# Designing a minibinder against the N-terminal domain of a Streptomyces resolvase

This site asks a binder to solve two chemical problems at once. Exposed aromatic and aliphatic side chains offer greasy surface to cover, but among them lie charged groups and backbone atoms that need hydrogen-bond partners once water is displaced. The target is the N-terminal domain of a Streptomyces resolvase, and the binder is a helical protein of 76 residues. All structures and binding outcomes here are computed predictions, not measurements.

Target sequence: MSTARDTAVLYVCAERSPGNPGVAAERAEQEGKEFAEARNLGVVETIRDPYGEVDPQARMGWQKVRRMAVRREICTVIVRWPSAISPDHETRYTEIAALQENGVRVLFSWAPLAEGPVQ

Starting binder: PELSEREIRELRWELAREYWRFVNFYFNNGGQPVAESLELDKRFYERQQELLERAREGELSYEEAVEEFAEFIDEH

Computed backbone of the complex, before any changes:
């Protein structure tokens, strides 16, 4: 049974996360889906980009996220961590602002876990 | 005191936990103020790099670096 939930896209670009060592794309996707469920968001698509391209506008998956936002198909983009958008601060916030212009917000699904760096 | 490569990785992890408080406050639970968040993110990045470098050089202990960053986050 479908529910009347706000829609989201889950964006995965597996890069080193400062808060989580060695995350595979599958783990990032599972964490993002759990995050969405906890916030009553309906993930309509999971979009993946391969790691390596630092310019988000050159990534095919991120280009699709941008198109979905322009077309008003989603209200939320879920990303694991800010650096997955871009390691460059100006670029990162330019992309976030572009999504906001279309009424789309960005949420970050990583959170501290019981495992710590001392393990 | 000299930190090992493992201790530096662990310190990066601990600093990321403190940085998460900013991310969570402004984006997951906040209004996502882009201009303010960009300014803070840059300051947090610069502070993080400074603390890691001082720890790598032995000017700060692991625990001091974590506490200084946590206090810096708390002030903002």
């Amino acid at each position: 049974m479908s529910t009347a939930r706000d829609t989201a896209v889950l964006y995965v670009c597996a890069e080193r996360s400062p808060g989580n060592p060695g995350v595979a794309a599958e783990r990032a996707e599972q964490e993002g889906k759990e995050f969405a469920e906890a916030r009553n968001l309906g993930v309509v698509e999971t979009i993946r980009d391969p790691y390596g391209e630092v310019d988000p506008q050159a990534r095919m998956g991120w280009q699709k996220v941008r198109r979905m936002a322009v077309r008003r198909e989603i209200c939320t983009v879920i990303v694991r961590w800010p650096s997955a958008i871009s390691p460059d601060h100006e670029t990162r916030y330019t992309e976030i602002a572009a999504l906001q212009e279309n009424g789309v917000r960005v949420l970050f699904s990583w959170a501290p876990l019981a495992e710590g760096p001392v393990q | 005191p000299e930190l090992s490569e493992r201790e530096i990785r662990e310190l990066r992890w601990e600093l990321a936990r403190e940085y998460w408080r900013f991310v969570n406050f402004y984006f997951n639970n906040g209004g996502q103020p882009v201009a303010e968040s960009l300014e803070l993110d840059k300051r947090f990045y610069e502070r993080q790099q400074e603390l890691l470098e001082r720890a790598r050089e032995g000017e700060l202990s692991y625990e001091e670096a974590v506490e200084e960053f946590a206090e810096f986050i708390d002030e903002h």

At the start, the binder's first helix lies across the target's Trp81, Phe108 and Trp110, while its second follows the target helix carrying His89, Glu90, Arg92 and Tyr93. Each candidate is built on, and compared with, the best design so far, called the baseline. Replacements always refer to the binder.

## V23Y, F27I, L38K and D41M

Combining V23Y, F27I, L38K and D41M is strongly disfavored by the calculation. The binder settles into a different pose. Its Tyr23 leaves the target's Trp81 and Pro82, while Ile27 trades Tyr93, Ile96 and Phe108 for Arg105 and Leu107. On the second helix, Lys38 abandons the target's His89, Glu90 and Tyr93, and uncharged Met41 cannot keep the aspartate's salt bridge to Arg92. With so much moving, no one replacement can be blamed. The starting design remains the baseline.

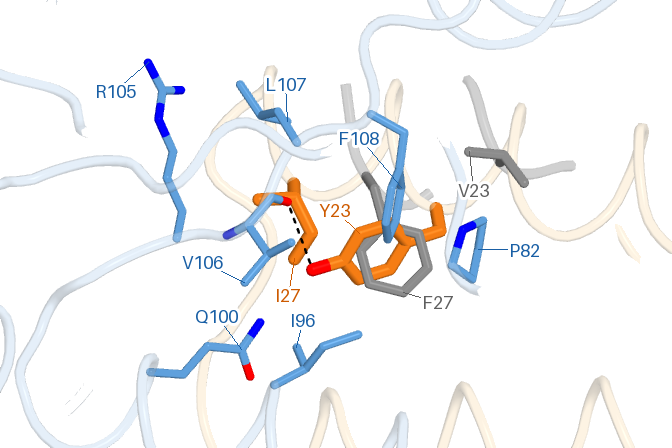
F27I and V23Y near the target's Ile96, Val106 and Phe108, with old side chains gray, new ones orange and target residues blue. These views use one predicted model apiece and draw its polar contacts as dashes; some don't hold up in repeat predictions, and the text doesn't count them.

## R17L, R21A, F25Y and F27W

The calculation favors the candidate carrying R17L, R21A, F25Y and F27W. The pose shifts, and the binder's Leu17 rests against the target's Trp81 and Trp110, a natural setting for leucine, where arginine reached Pro112 and Leu113. Binder positions 21 and 25, previously without steady partners, now both meet Leu113, with Ala21 also touching Pro112. The binder's Trp27 keeps the target's Ile96 and Phe108 and adds a hydrogen bond to the Val106 backbone, something a phenylalanine ring cannot donate.

Elsewhere, the binder's Trp20 lets go of Trp110, while its Glu10 and Trp13 engage the target loop from Glu15 to Pro18. The credit belongs to the set, and all four replacements enter the baseline.

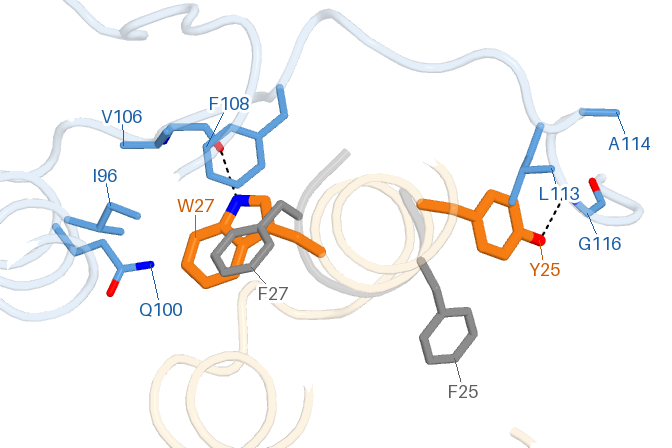
F27W and F25Y with the target's Ile96, Val106, Phe108 and Leu113.

## A16H

A16H is favored by the calculation. The binder's alanine has no steady partner, whereas histidine reaches the target's Trp81. Laying a ring against that indole probably covers surface that a methyl group leaves open. His16 joins the baseline.

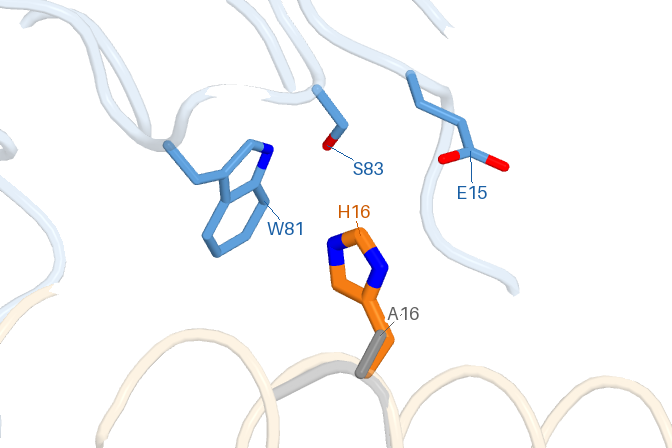
A16H beside the target's Glu15, Trp81 and Ser83.

## Y45S

The calculation disfavors Y45S. The binder's tyrosine leans on the target's His89, which serine only grazes, and a distant contact between binder Tyr25 and target Ala114 also disappears. Serine seems too small to cover the histidine, and Tyr45 stays.

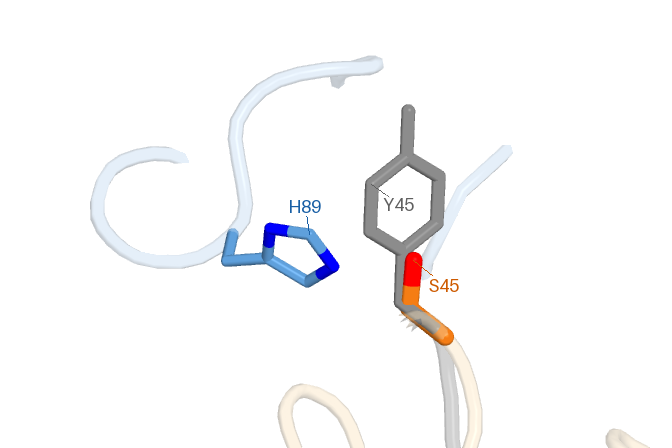
Y45S next to the target's His89.

## H16R, A21R, V34I and L38M

Together, H16R, A21R, V34I and L38M are heavily disfavored. The binder's Arg16 gives up the target's Trp81, Arg21 exchanges Leu113 for Trp110, and Met38 loses His89. The salt bridge from binder Arg12 to target Glu15 also breaks. Binder Ile34 sits more snugly than valine, against the target's Tyr93, Ile96 and Ala97, but any benefit is hidden in the combined result. The baseline stands.

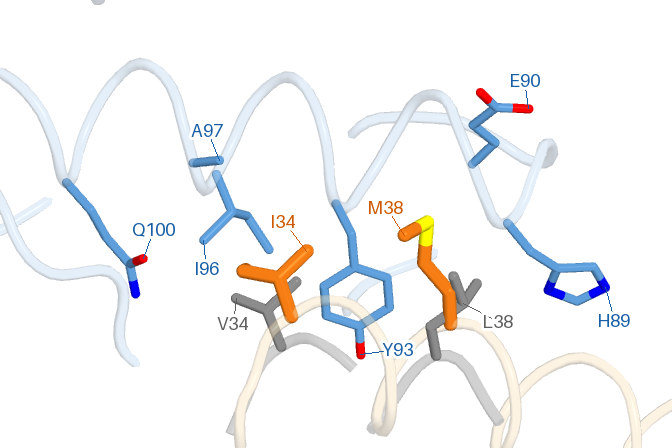
L38M and V34I facing the target's His89, Glu90, Tyr93 and Ala97.

## A21L, N24E, N28Y and D41F

The candidate with A21L, N24E, N28Y and D41F is strongly disfavored by the calculation. It cannot be placed reliably on the target, so only the old contacts offer clues. In the baseline, binder Asn24 hydrogen-bonds to the target backbone at Arg80 and Trp110, and Asn28 does so at Phe108. Binder Asp41 bonds to the target's His89 and Tyr93 and pairs with Arg92. Disturbing all these polar links, while enlarging Ala21, plausibly removes what holds the helices in register. Nothing is retained.

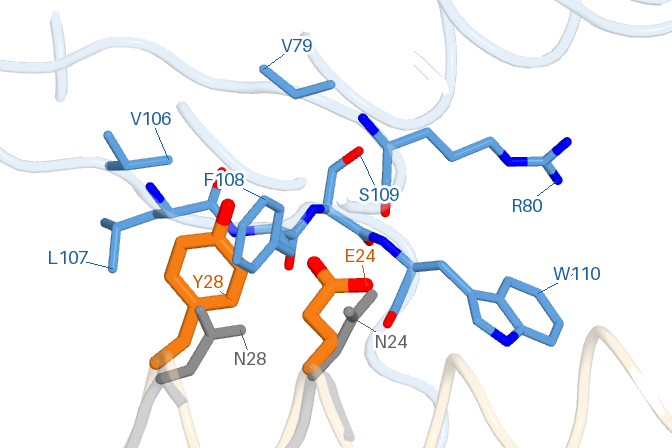
N24E and N28Y laid onto the baseline pose, near the target's Arg80, Phe108 and Trp110.

## R9E, R12L, N24D and L38Y

R9E, R12L, N24D and L38Y, made together, are also sharply disfavored. Again no dependable pose emerges. The binder's Arg9 only brushes the target's Pro18, but Arg12 supplies the salt bridge to Glu15, and Leu38 fits against His89, Glu90 and Tyr93. Aspartate at binder position 24 keeps asparagine's shape while losing its hydrogen-bond donor, which may matter beside backbone carbonyls. The causes cannot be separated, and the baseline is unchanged.

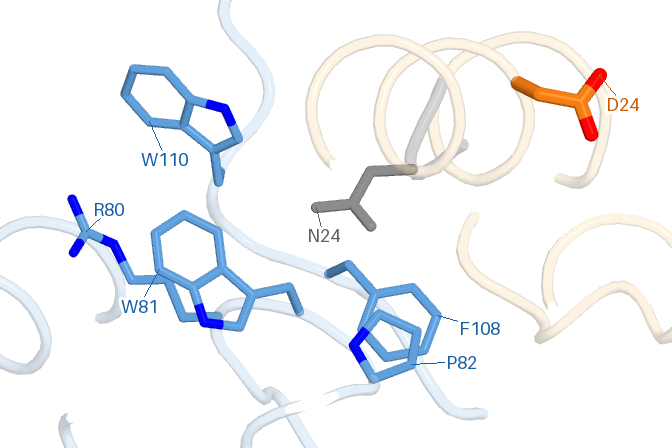
N24D laid onto the baseline pose, with the target's Arg80, Phe108 and Trp110.

## P33S

P33S is disfavored by the calculation. Neither residue steadily touches the target from this loop between the binder's helices. Nevertheless, binder Ala21 and Tyr25 lose the target's Leu113, and Tyr25 loses Ala114, although Val34 gains Ala97. Local contacts do not explain the result; perhaps proline's rigidity helps orient the helices. Pro33 is kept.

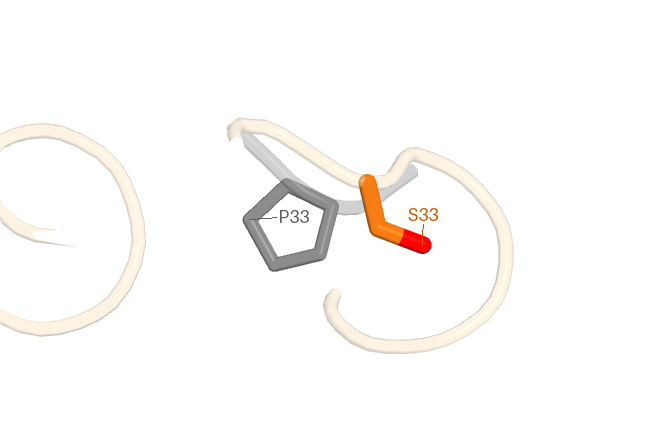
P33S, with no target residue close enough to be drawn.

## L17M

The calculation also disfavors L17M. Methionine preserves leucine's contacts with the target's Trp81 and Trp110, including the backbone hydrogen bond. Farther along the helix, however, binder Ala21 and Tyr25 lose their hold on the loop around the target's Leu113. The longer, more flexible chain may seat the helix a little differently, though the immediate contacts reveal no cause. Leu17 remains.

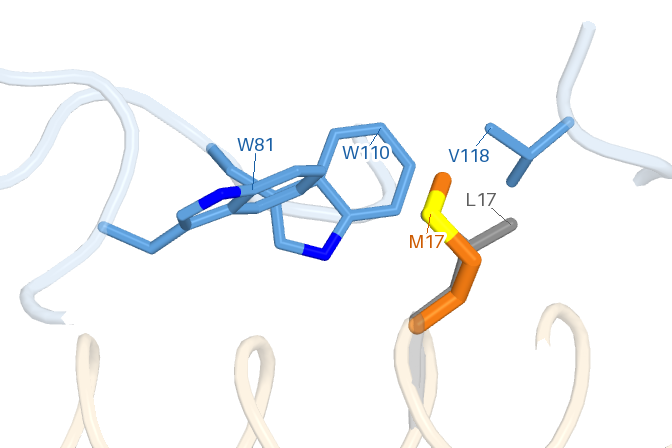
L17M against the target's Trp81 and Trp110.

## W20V

With W20V, the candidate is disfavored. The binder's tryptophan spans the target's Trp81, Pro82, Ser83 and Arg92, hydrogen-bonding to Ser83, while valine touches just Trp81 and Trp110. Binder Val23 and Trp27 pick up contacts, but Arg12 and Trp13 loosen from the target's Glu15 to Pro18 loop. A small branched chain apparently cannot match the indole's reach, so Trp20 stays.

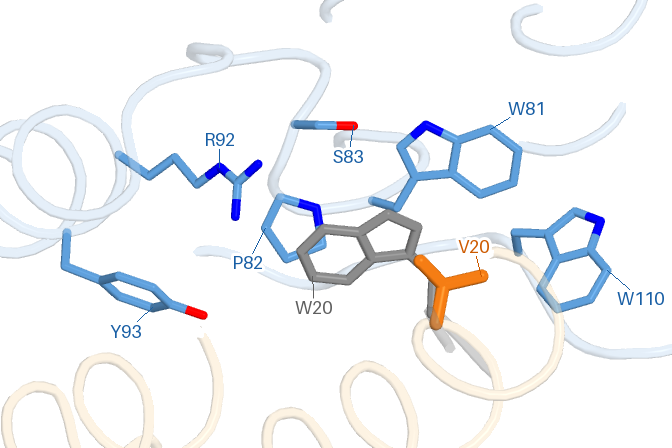
W20V among the target's Trp81, Pro82, Ser83, Arg92 and Trp110.

## W13S

W13S is strongly disfavored by the calculation. The binder's Trp13 bridges the target's Glu15, Ser17, Pro18 and Trp81, whereas serine makes no lasting contact. The neighboring salt bridge from binder Arg12 goes too, suggesting that the large ring anchors this end of the helix. The baseline keeps its tryptophan.

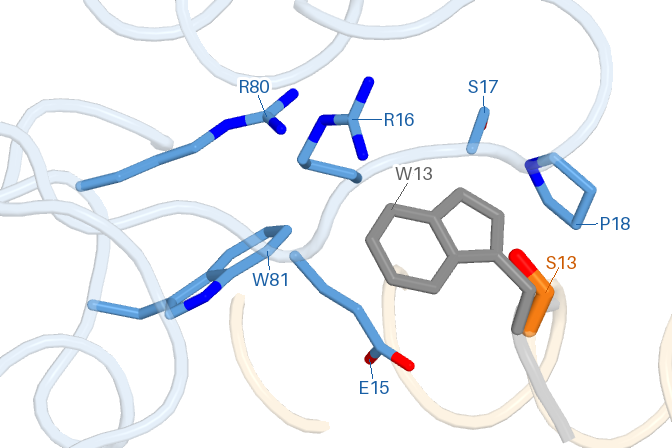
W13S near the target's Glu15, Ser17, Pro18 and Trp81.

## A21G, Y25W, N29R and Y45T

The calculation disfavors the combination of A21G, Y25W, N29R and Y45T. Without a methyl group, binder Gly21 only skims the target's Pro112 and Leu113, and glycine may also weaken the helix. Binder Trp25 keeps Leu113 but loses Ala114, and position 29 has no steady partner before or after. Binder Thr45 retains the target's His89 and adds a hydrogen bond, though its own effect is unresolved. None is carried forward.

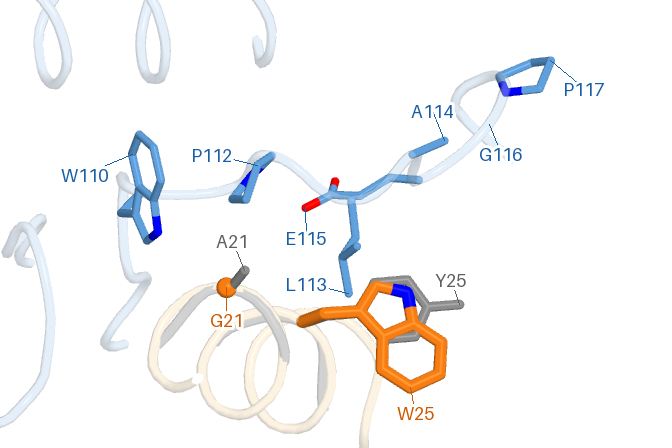
Y25W and A21G beside the target's Pro112, Leu113 and Ala114.

## W27I

On its own, W27I is heavily disfavored. The binder's tryptophan touches the target's Ile96, Gln100 and Phe108 and hydrogen-bonds to the Val106 backbone. Isoleucine keeps only Phe108, and the distant binder residues Arg12 and Trp13 lose contacts as well. Hydrophobicity alone appears insufficient here, and Trp27 is retained.

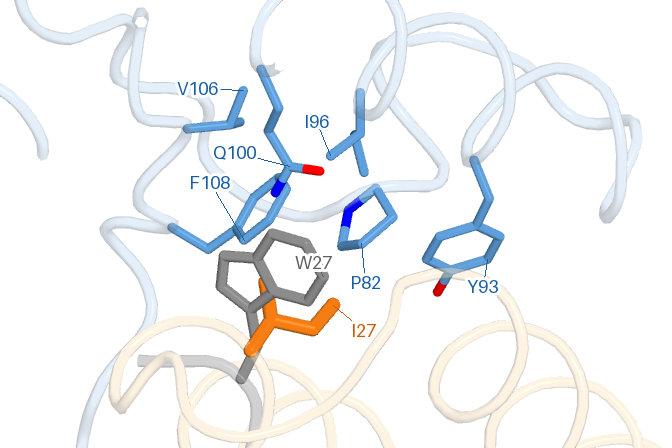
W27I with the target's Ile96, Gln100, Val106 and Phe108.

## N28D

The calculation strongly disfavors N28D. Exchanging an amide for a carboxylate is enough to leave the binder without a reliable placement. Its Asn28 hydrogen-bonds to the target's Phe108 backbone, and aspartate would likely remove a needed donor while putting charge in a sheltered spot. Asn28 stays.

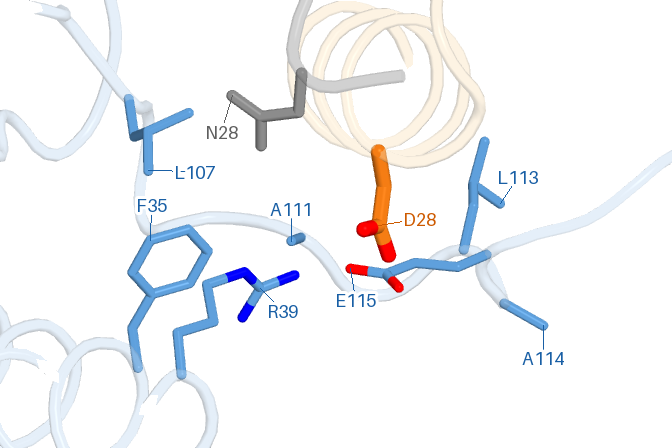
N28D laid onto the baseline pose, near the target's Phe35, Arg39 and Leu107.

## R9H, H16Y, F22L and D41I

As a group, R9H, H16Y, F22L and D41I are strongly disfavored. The model finds no convincing arrangement for the complex. In the baseline, binder His16 meets the target's Trp81, Phe22 meets Leu113, and Arg9 is peripheral. Isoleucine cannot reproduce the bonds from binder Asp41 to the target's His89, Arg92 and Tyr93, making it a plausible but unproven culprit. The baseline holds.

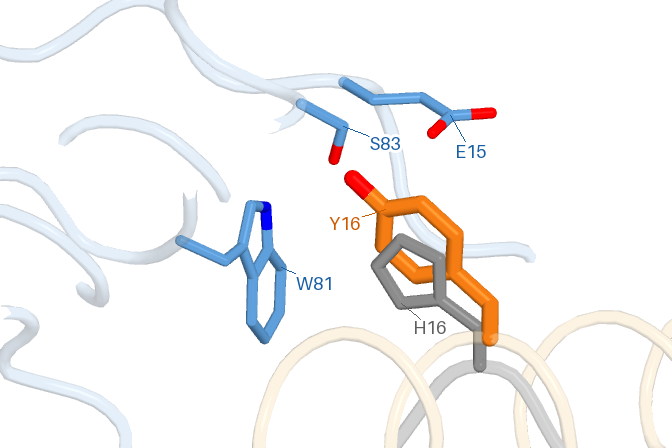
H16Y laid onto the baseline pose, beside the target's Glu15, Trp81 and Ser83.

## W27R

W27R is sharply disfavored by the calculation. The binder's arginine still touches the target's Phe108 and hydrogen-bonds to Gln100, but loses Ile96 and the bond to the Val106 backbone. As with isoleucine, the result suggests that this partly greasy site prefers a broad aromatic face. Trp27 remains.

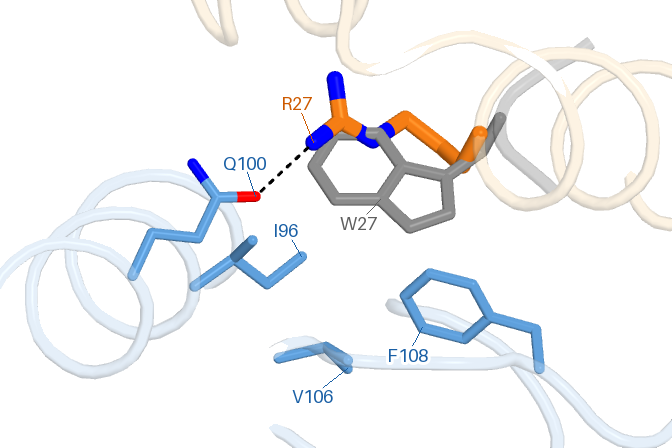
W27R among the target's Ile96, Gln100, Val106 and Phe108.

## The resulting design

The best design overall carries R17L, R21A, F25Y and F27W, followed by A16H. The calculation favors it by a wide margin over the start and predicts its interface with confidence.

Final binder: PELSEREIRELRWELHLEYWAFVNYYWNNGGQPVAESLELDKRFYERQQELLERAREGELSYEEAVEEFAEFIDEH

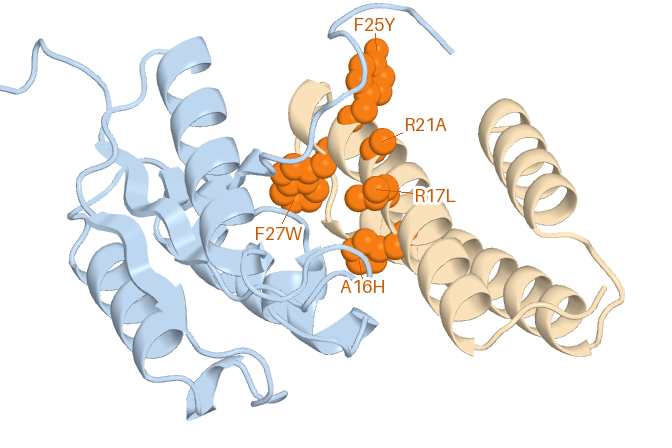
The whole final complex, with the target pale blue, the binder pale orange and side chains that differ from the start as orange spheres.

## What this target asks of a binder

The predictions favor large aromatics along the binder's first helix: Trp13 against the target's Glu15 to Pro18 loop, Trp20 across Trp81 to Ser83, and Trp27 between Ile96 and Phe108. They also favor binder His16 and Leu17 around the target's Trp81. Small Ala21 and aromatic Tyr25 cover the target's Leu113, although their benefit is seen only within a group of replacements.

Among the binder's polar residues, the neutral amide of Asn28 has the clearest support. Asn24 against the target backbone, Arg12 opposite Glu15 and Asp41 opposite Arg92 look worth preserving, but are only ever replaced alongside other residues. The same caution applies to binder Leu38, which joins Tyr45 in covering the target's His89.

The predictions argue against shrinking the binder's tryptophans, putting charge at positions 27 or 28, substituting methionine for Leu17, and placing serine at Tyr45 or at the loop's Pro33.